Student: What kind of surface does this binder cover?

Tutor: It covers a largely hydrophobic stretch of helix and the strand residues beside it, with glutamates around the rim. The target is a GyrI-like small molecule binding domain-containing protein from Enterococcus.

Student: The target sequence, possibly one domain of the protein, is: MTFRQIEEVPEAVCTVHRGAYAEFPKAYVAVIQFVENNGYRIKGPFCESYIDGIWNKESEEEWLTEIQLPVEKISG

The starting design, a minibinder of 74 residues, is: SSERSRRLGREAYAQQRDLVRALRESRYAVLRAHADEIDEITERALEALERSDEDGYRAMIRAWARVLAILRRN

Predicted starting complex, target first:
Amino acid sequence: MTFRQIEEVPEAVCTVHRGAYAEFPKAYVAVIQFVENNGYRIKGPFCESYIDGIWNKESEEEWLTEIQLPVEKISG
Amino acid sequence: SSERSRRLGREAYAQQRDLVRALRESRYAVLRAHADEIDEITERALEALERSDEDGYRAMIRAWARVLAILRRN
């Protein structure tokens, strides 16, 4: 599990989850913990981009989903 | 197998419990506002898993879909 800001839009915290959808809660927890620890204001709801899934991978362990939380860094 | 499904279901439940805790303990009011509804969904899914009246892993996947819909709210 990795964390990054969207490179060309630094106003979102993102992580990529590999695996089945029932295991998504840990990715959401990680994003929440990251924003708790880094002084962000939440600007919108969670979003998802489905990169790989049932349409192109046989195994759920190979599915890739990017989870995004729009944020604003709190100045000061 | 049925044992694998129950094991995966219990693992998924534990992760949703962690999410409920993270939401409830968040300093963000918008996140805390979701905690009770997601908690209720999560505990109903556990009841289905424990009663063995359906595939426990699928019960948790179905619960997650409802949780995700809530997290997508503003």

How do they fit together?

Tutor: All the structures are predicted, and each verdict on binding is computed from them rather than measured. The binder has three helices. Helix 1 lies against the target's helix, the following loop and the start of helix 2 reach target Glu36 and Ile42, and helix 3 runs from target Ala22 toward Phe46 and Glu48. Each variant is made from the best design so far, the baseline, and compared with it.

Student: Binder Leu71, in helix 3, rests against target Tyr28 and Phe46. What does L71H do?

Tutor: It is predicted to destabilize the complex severely, and the binder can no longer be placed reliably. A polar imidazole is probably a poor substitute for leucine against two aromatic rings.

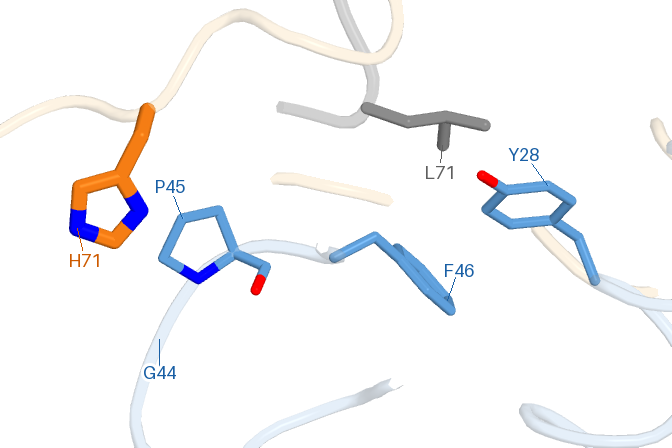
L71H laid onto the baseline's pose near target Tyr28 and Phe46, with the old side chain gray, the new one orange and target residues blue. Here and below, any dashes link polar atoms that lie close in one sampled model; some don't hold up in repeat predictions, and the text doesn't count them.

Student: What about Y28H/A33R? The binder's own Tyr28, in the loop, touches target Val35, Glu36, Tyr40 and Ile42, and hydrogen-bonds to the backbones of Val35 and Tyr40. Binder Ala33, in helix 2, has no lasting contact.

Tutor: The prediction comes out about level, so the baseline stays. Binder His28 still touches target Val35 and Ile42 but lacks the hydrogen bonds, and Arg33 finds no partner. A smaller ring seems adequate here.

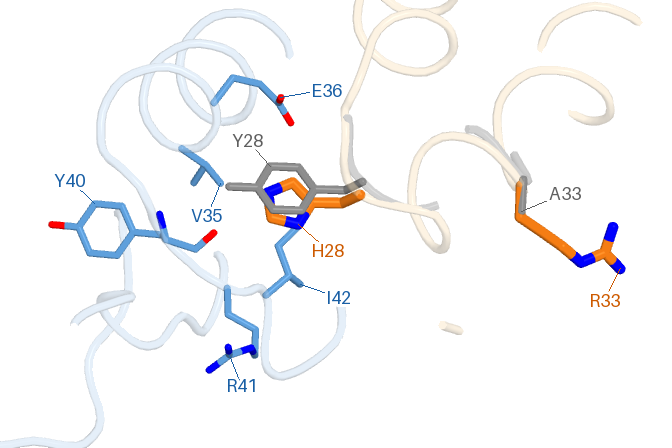
Y28H/A33R, with target Val35, Glu36, Tyr40 and Ile42.

Student: And Y28H/L68M, which pairs that loop mutation with one in helix 3, where binder Leu68 meets target Tyr28?

Tutor: This variant comes out ahead in the prediction and becomes the baseline. Binder His28 touches target Val35 and Ile42 and hydrogen-bonds to the Tyr40 backbone, while Met68 reaches target Phe24 and Glu48. The flexible methionine may fit this surface better, though no variant isolates it.

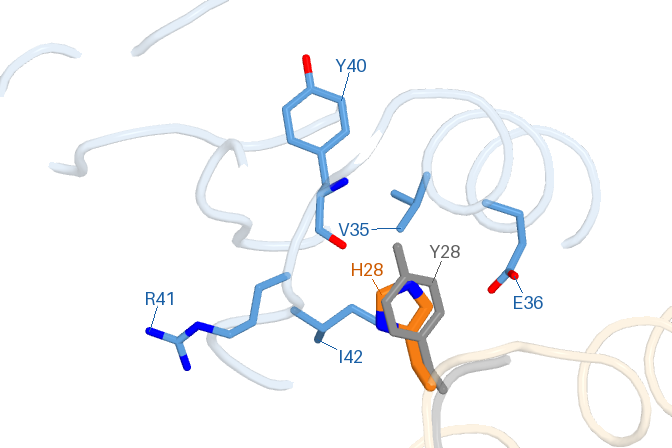
Y28H, with target Val35, Glu36, Tyr40 and Ile42.

Student: Binder Ala22 in helix 1 touches target Val29, and binder Val30 in helix 2 touches target Ile42. How does A22W/V30L fare?

Tutor: It falls far behind in the prediction, with no trustworthy placement of the binder. Tryptophan may be too bulky where alanine sits close to the target's helix, but V30L could contribute too.

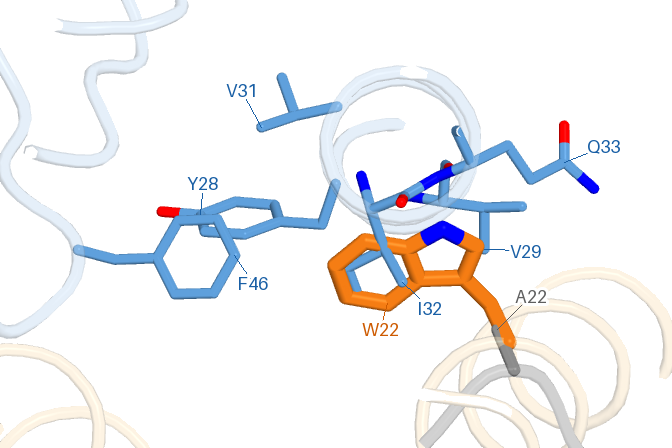
A22W laid onto the baseline's pose, near target Tyr28, Val29 and Ile32.

Student: In helix 1, binder Gln15 lies against target Pro25 and Lys26. What happens with Q15L?

Tutor: The mutation is predicted to stabilize the complex and is carried forward. Leu15 keeps both contacts and also touches target Glu23. Leucine plausibly suits the proline ring and the carbon portions of the charged side chains, which offer nonpolar surface despite their polar tips.

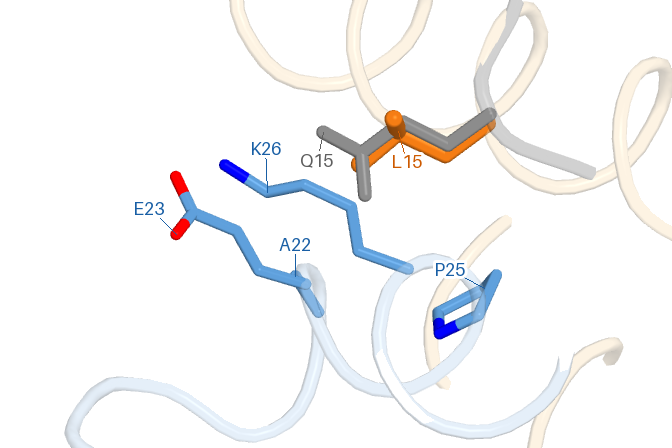
Q15L, with target Glu23, Pro25 and Lys26.

Student: What of L19N/R27K? Binder Leu19, in helix 1, contacts target Val29. Binder Arg27, in the loop, lies against target Glu36, with hydrogen bonds involving both backbones.

Tutor: A large destabilization is predicted, and the binder's position becomes uncertain. Lysine preserves the charge, so I suspect the asparagine, which is polar, less favorable in helices and facing a valine. The two effects aren't separated, however.

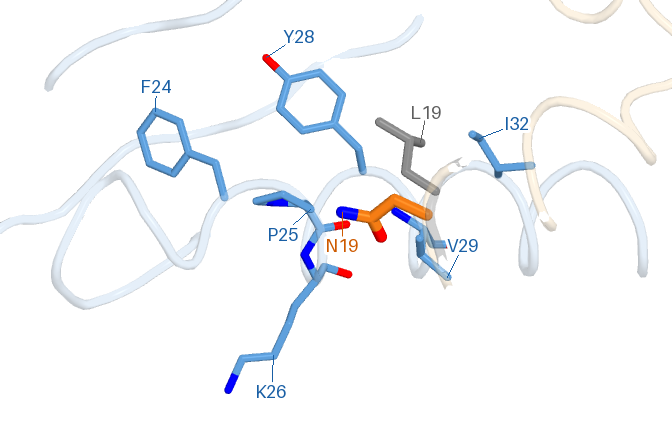
L19N laid onto the baseline's pose, near target Pro25, Tyr28 and Val29.

Student: Binder Leu15 now covers target Glu23, Pro25 and Lys26, while its neighbor Gln16 only grazes that proline. How does L15Y/Q16K compare?

Tutor: It comes out far behind in the prediction. Tyr15 meets the same target residues, Lys16 makes no lasting contact, and a backbone hydrogen bond between binder Leu71 and target Phe46 disappears. That distant loss suggests the binder shifts, which either mutation might cause.

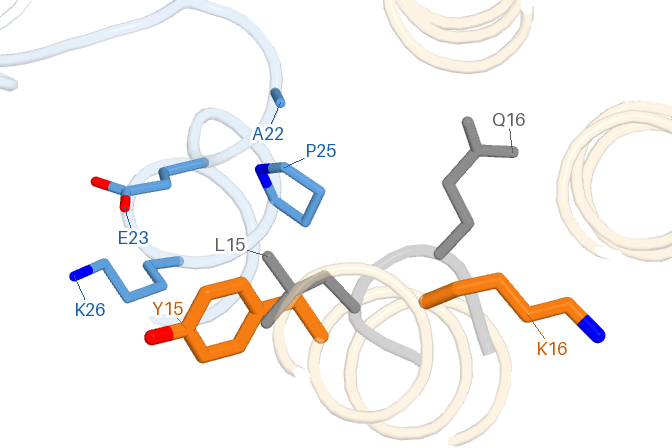
L15Y/Q16K, with target Glu23, Pro25 and Lys26.

Student: I61L/A65G alters helix 3, where binder Ile61 touches target Ala22 and binder Ala65 has no regular partner. What is the result?

Tutor: The pair is predicted to stabilize the complex, and both mutations join the baseline. Leu61 still touches target Ala22 and Gly65 gains no partner, so the contacts don't explain the improvement.

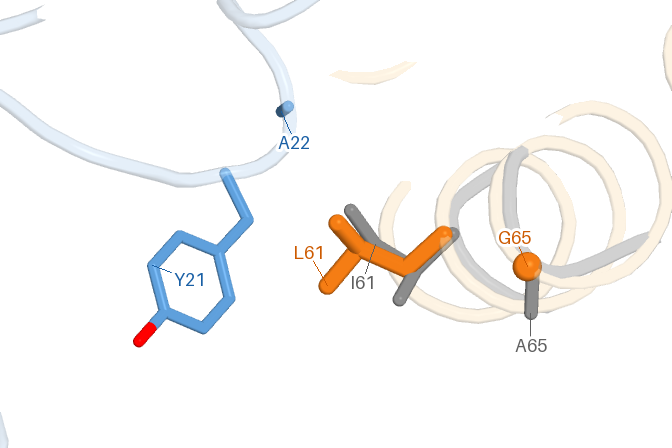
I61L/A65G, with target Tyr21 and Ala22.

Student: Binder Leu31, in helix 2, sits against target Ile32 and Ile42. What does L31V do?

Tutor: The prediction puts it far behind. Val31 only brushes target Ile42 and misses Ile32. Binder Leu23 also loses target Ile32, and binder Val30 loses target Ile42. Leucine's reach appears to hold a whole hydrophobic cluster together.

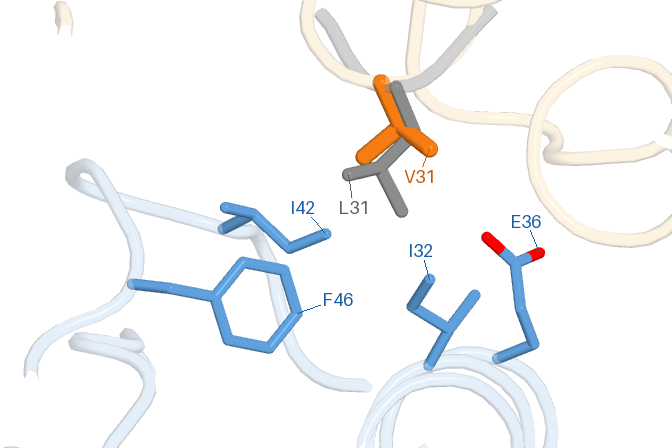
L31V, with target Ile32, Glu36, Ile42 and Phe46.

Student: And Q16P, at the binder glutamine that skims target Pro25?

Tutor: It is predicted to destabilize the complex greatly. Pro16 makes the same faint contact, but binder Tyr57 loses target Ala22. Proline lacks the amide hydrogen a helix relies on, so it probably distorts helix 1 and changes how the binder sits.

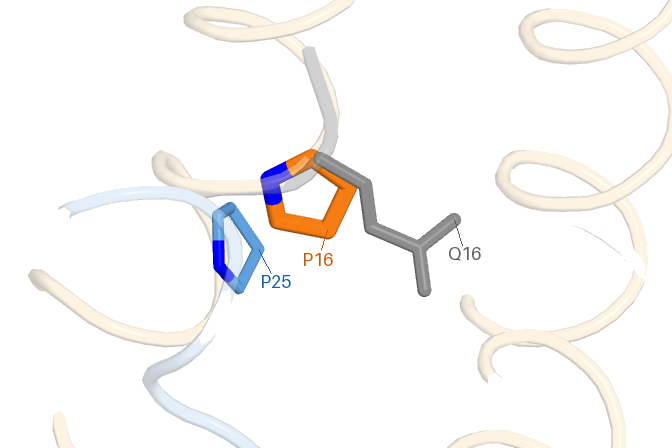
Q16P, with target Pro25.

Student: V30S/E47D changes helix 2, where binder Val30 leans on target Ile42 and binder Glu47 has no persistent contact. Where does it land?

Tutor: About even with the baseline in the prediction, so it isn't adopted. Ser30 hardly reaches target Ile42, and Asp47 stays off the interface. The valine's contact seems to be worth little.

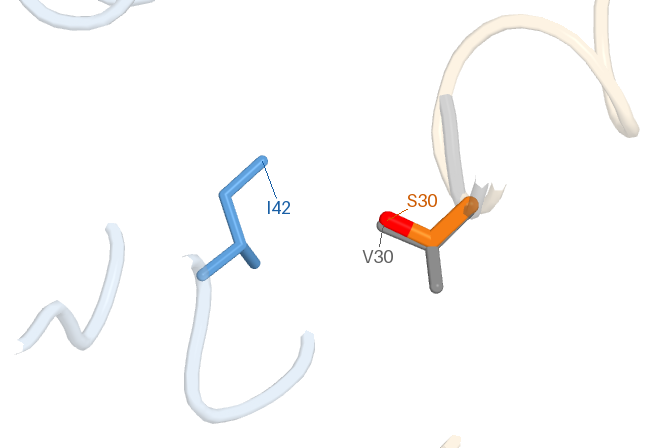
V30S from V30S/E47D, with target Ile42.

Student: What if V30S alone replaces that valine beside target Ile42?

Tutor: Predicted stability is essentially unchanged. Serine again just brushes the isoleucine, which argues against E47D having masked a penalty.

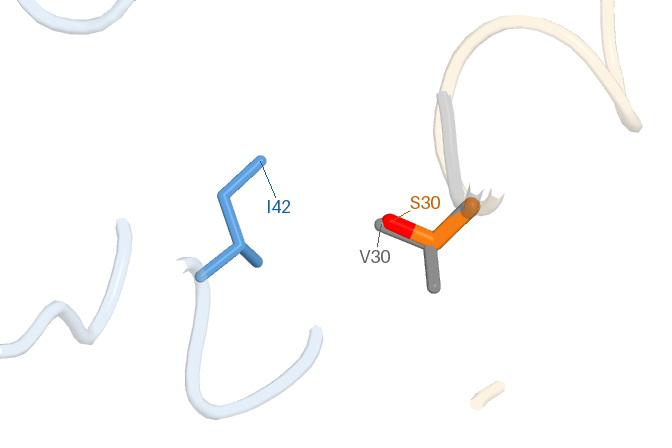
V30S alone, with target Ile42.

Student: And V30S/R51H, which also changes binder Arg51, a helix 2 residue without a stable target contact?

Tutor: The prediction is another tie, and the baseline keeps Val30. Ser30 grazes target Ile42, and His51 has no partner. A residue can apparently touch the target, as this valine does, while contributing little.

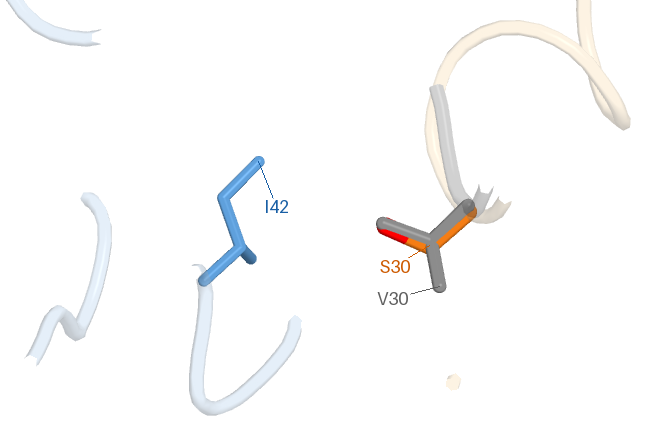
V30S from V30S/R51H, with target Ile42.

Student: Neither binder Tyr13, in helix 1, nor Arg51 consistently touches the target. What does Y13F/R51H do?

Tutor: It comes out behind in the prediction. Neither new residue engages the target, yet helix 3 changes its contacts: binder Met60 replaces Tyr57 and Leu61 against target Ala22, and binder Met68 loses target Phe24. Since R51H is tolerated alongside V30S, the missing tyrosine hydroxyl may affect how the helices sit, though Y13F isn't tested alone.

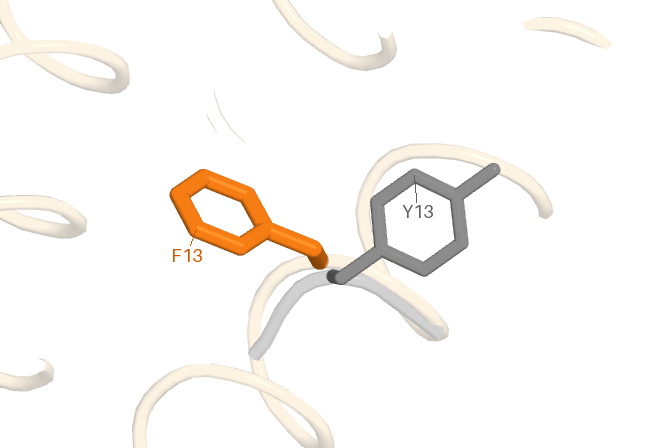
Y13F, with no target residue near enough to be drawn.

Student: In helix 1, binder Ala12 lightly touches target Ala22, and binder Leu19 rests on target Val29. How about A12L/L19A?

Tutor: The pair is predicted to destabilize the complex sharply, leaving no dependable arrangement of the two chains. Both variants that remove Leu19 fare this way, suggesting that its hydrophobic bulk matters. Each carries another mutation, though, and here Leu12 could crowd the target.

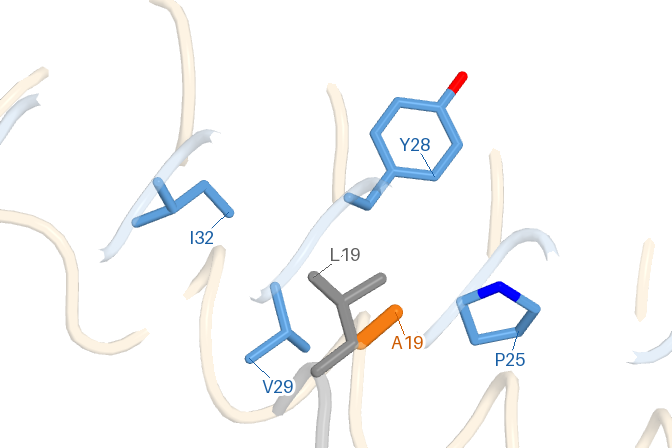
L19A laid onto the baseline's pose, near target Pro25, Tyr28, Val29 and Ile32.

Student: What does L31I do to the binder leucine that spans target Ile32 and Ile42?

Tutor: This variant falls behind in the prediction, though less than L31V. Ile31 keeps target Ile42, but both it and binder Leu23 lose target Ile32. Isoleucine matches leucine in size but branches nearer the backbone, as valine does, so shape probably matters along with hydrophobicity.

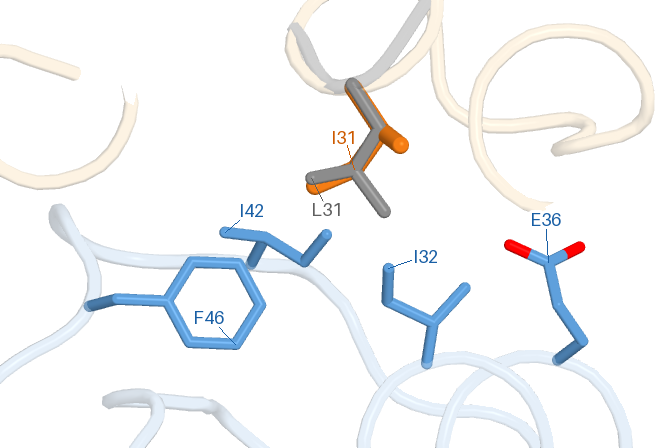
L31I, with target Ile32, Glu36, Ile42 and Phe46.

Student: Binder Arg72, in helix 3, forms a salt bridge with target Glu48. What follows from R72E?

Tutor: It is predicted to destabilize the complex. Glu72 still touches target Glu48, but now two negative charges sit close together. Trading attraction for repulsion is the likely cost.

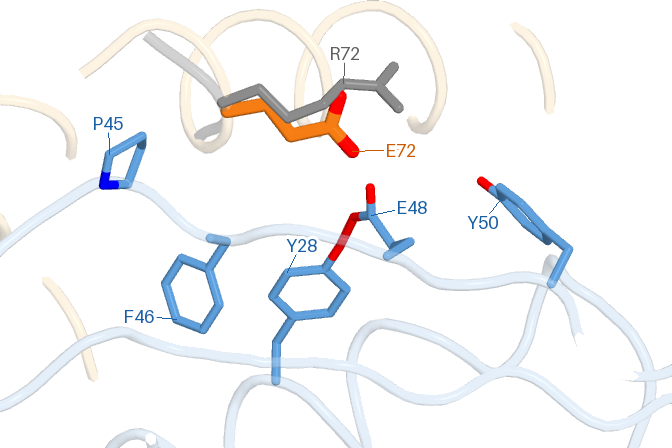
R72E, with target Phe46, Glu48 and Tyr50.

Student: Binder Arg27 lies against target Glu36, making a salt bridge and a backbone hydrogen bond. Binder His28 touches target Ile42 and hydrogen-bonds to target Glu36 and the Tyr40 backbone. What about R27G/H28S?

Tutor: It comes out behind in the prediction. Gly27 keeps the backbone bond and Ser28 still touches target Ile42, but the salt bridge and histidine's hydrogen bonds are gone. Binder Leu23 and Val30 also lose target Ile32 and Ile42, respectively. Fewer polar anchors and a floppier loop may loosen the nearby cluster, with each mutation's share unknown.

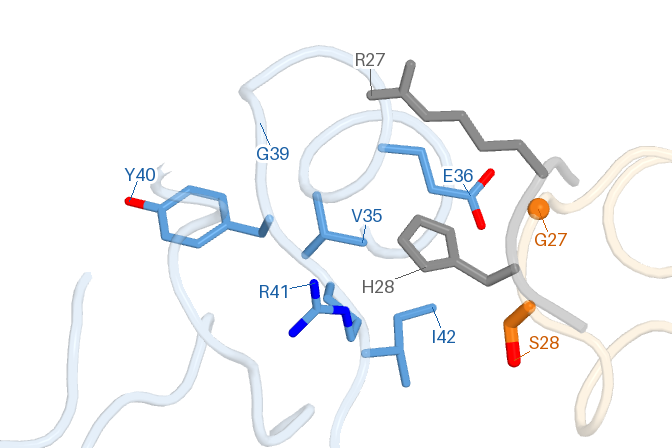
R27G/H28S, with target Glu36, Tyr40 and Ile42.

Student: Which design is best overall?

Tutor: The one carrying Q15L/Y28H/I61L/A65G/L68M. It comes out far ahead of the start in the prediction, with a confidently modelled interface. Its sequence is: SSERSRRLGREAYALQRDLVRALRESRHAVLRAHADEIDEITERALEALERSDEDGYRAMLRAWGRVMAILRRN

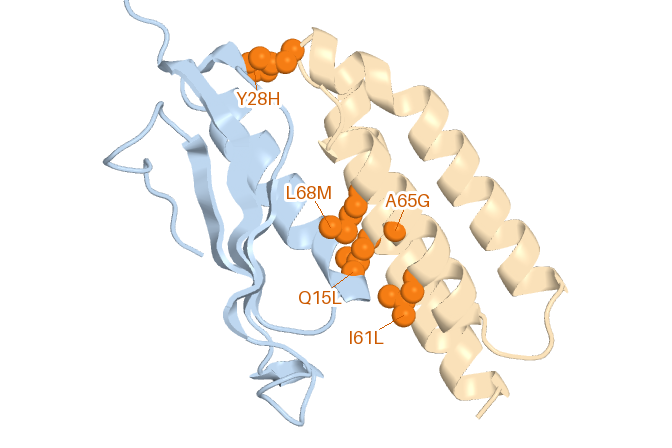
The final complex, with the target pale blue, the binder pale orange and side chains that differ from the start as orange spheres.

Student: So what does this target want from a binder?

Tutor: The predictions favor well-fitted hydrophobic side chains. Single mutations give the clearest evidence, for binder Leu15 against target Glu23, Pro25 and Lys26, binder Leu31 against target Ile32 and Ile42, and binder Leu71 against target Tyr28 and Phe46. Paired mutations give weaker support to binder Leu19, a small residue at 22, Met68, and Leu61 with Gly65. Binder Leu23 and Trp64 also pack against the target, but are never varied.

At the rim, the predictions favor a positive charge at binder position 72 facing target Glu48, and a loop with Arg27 beside target Glu36 and histidine or tyrosine at 28. Binder position 30 accepts either valine or serine.

They disfavor valine or isoleucine at binder position 31, histidine at 71, a negative charge at 72 and proline at 16. With less certainty, they also argue against a bulky residue at 22, a small or polar one at 19, and the combinations L15Y/Q16K, Y13F/R51H and R27G/H28S.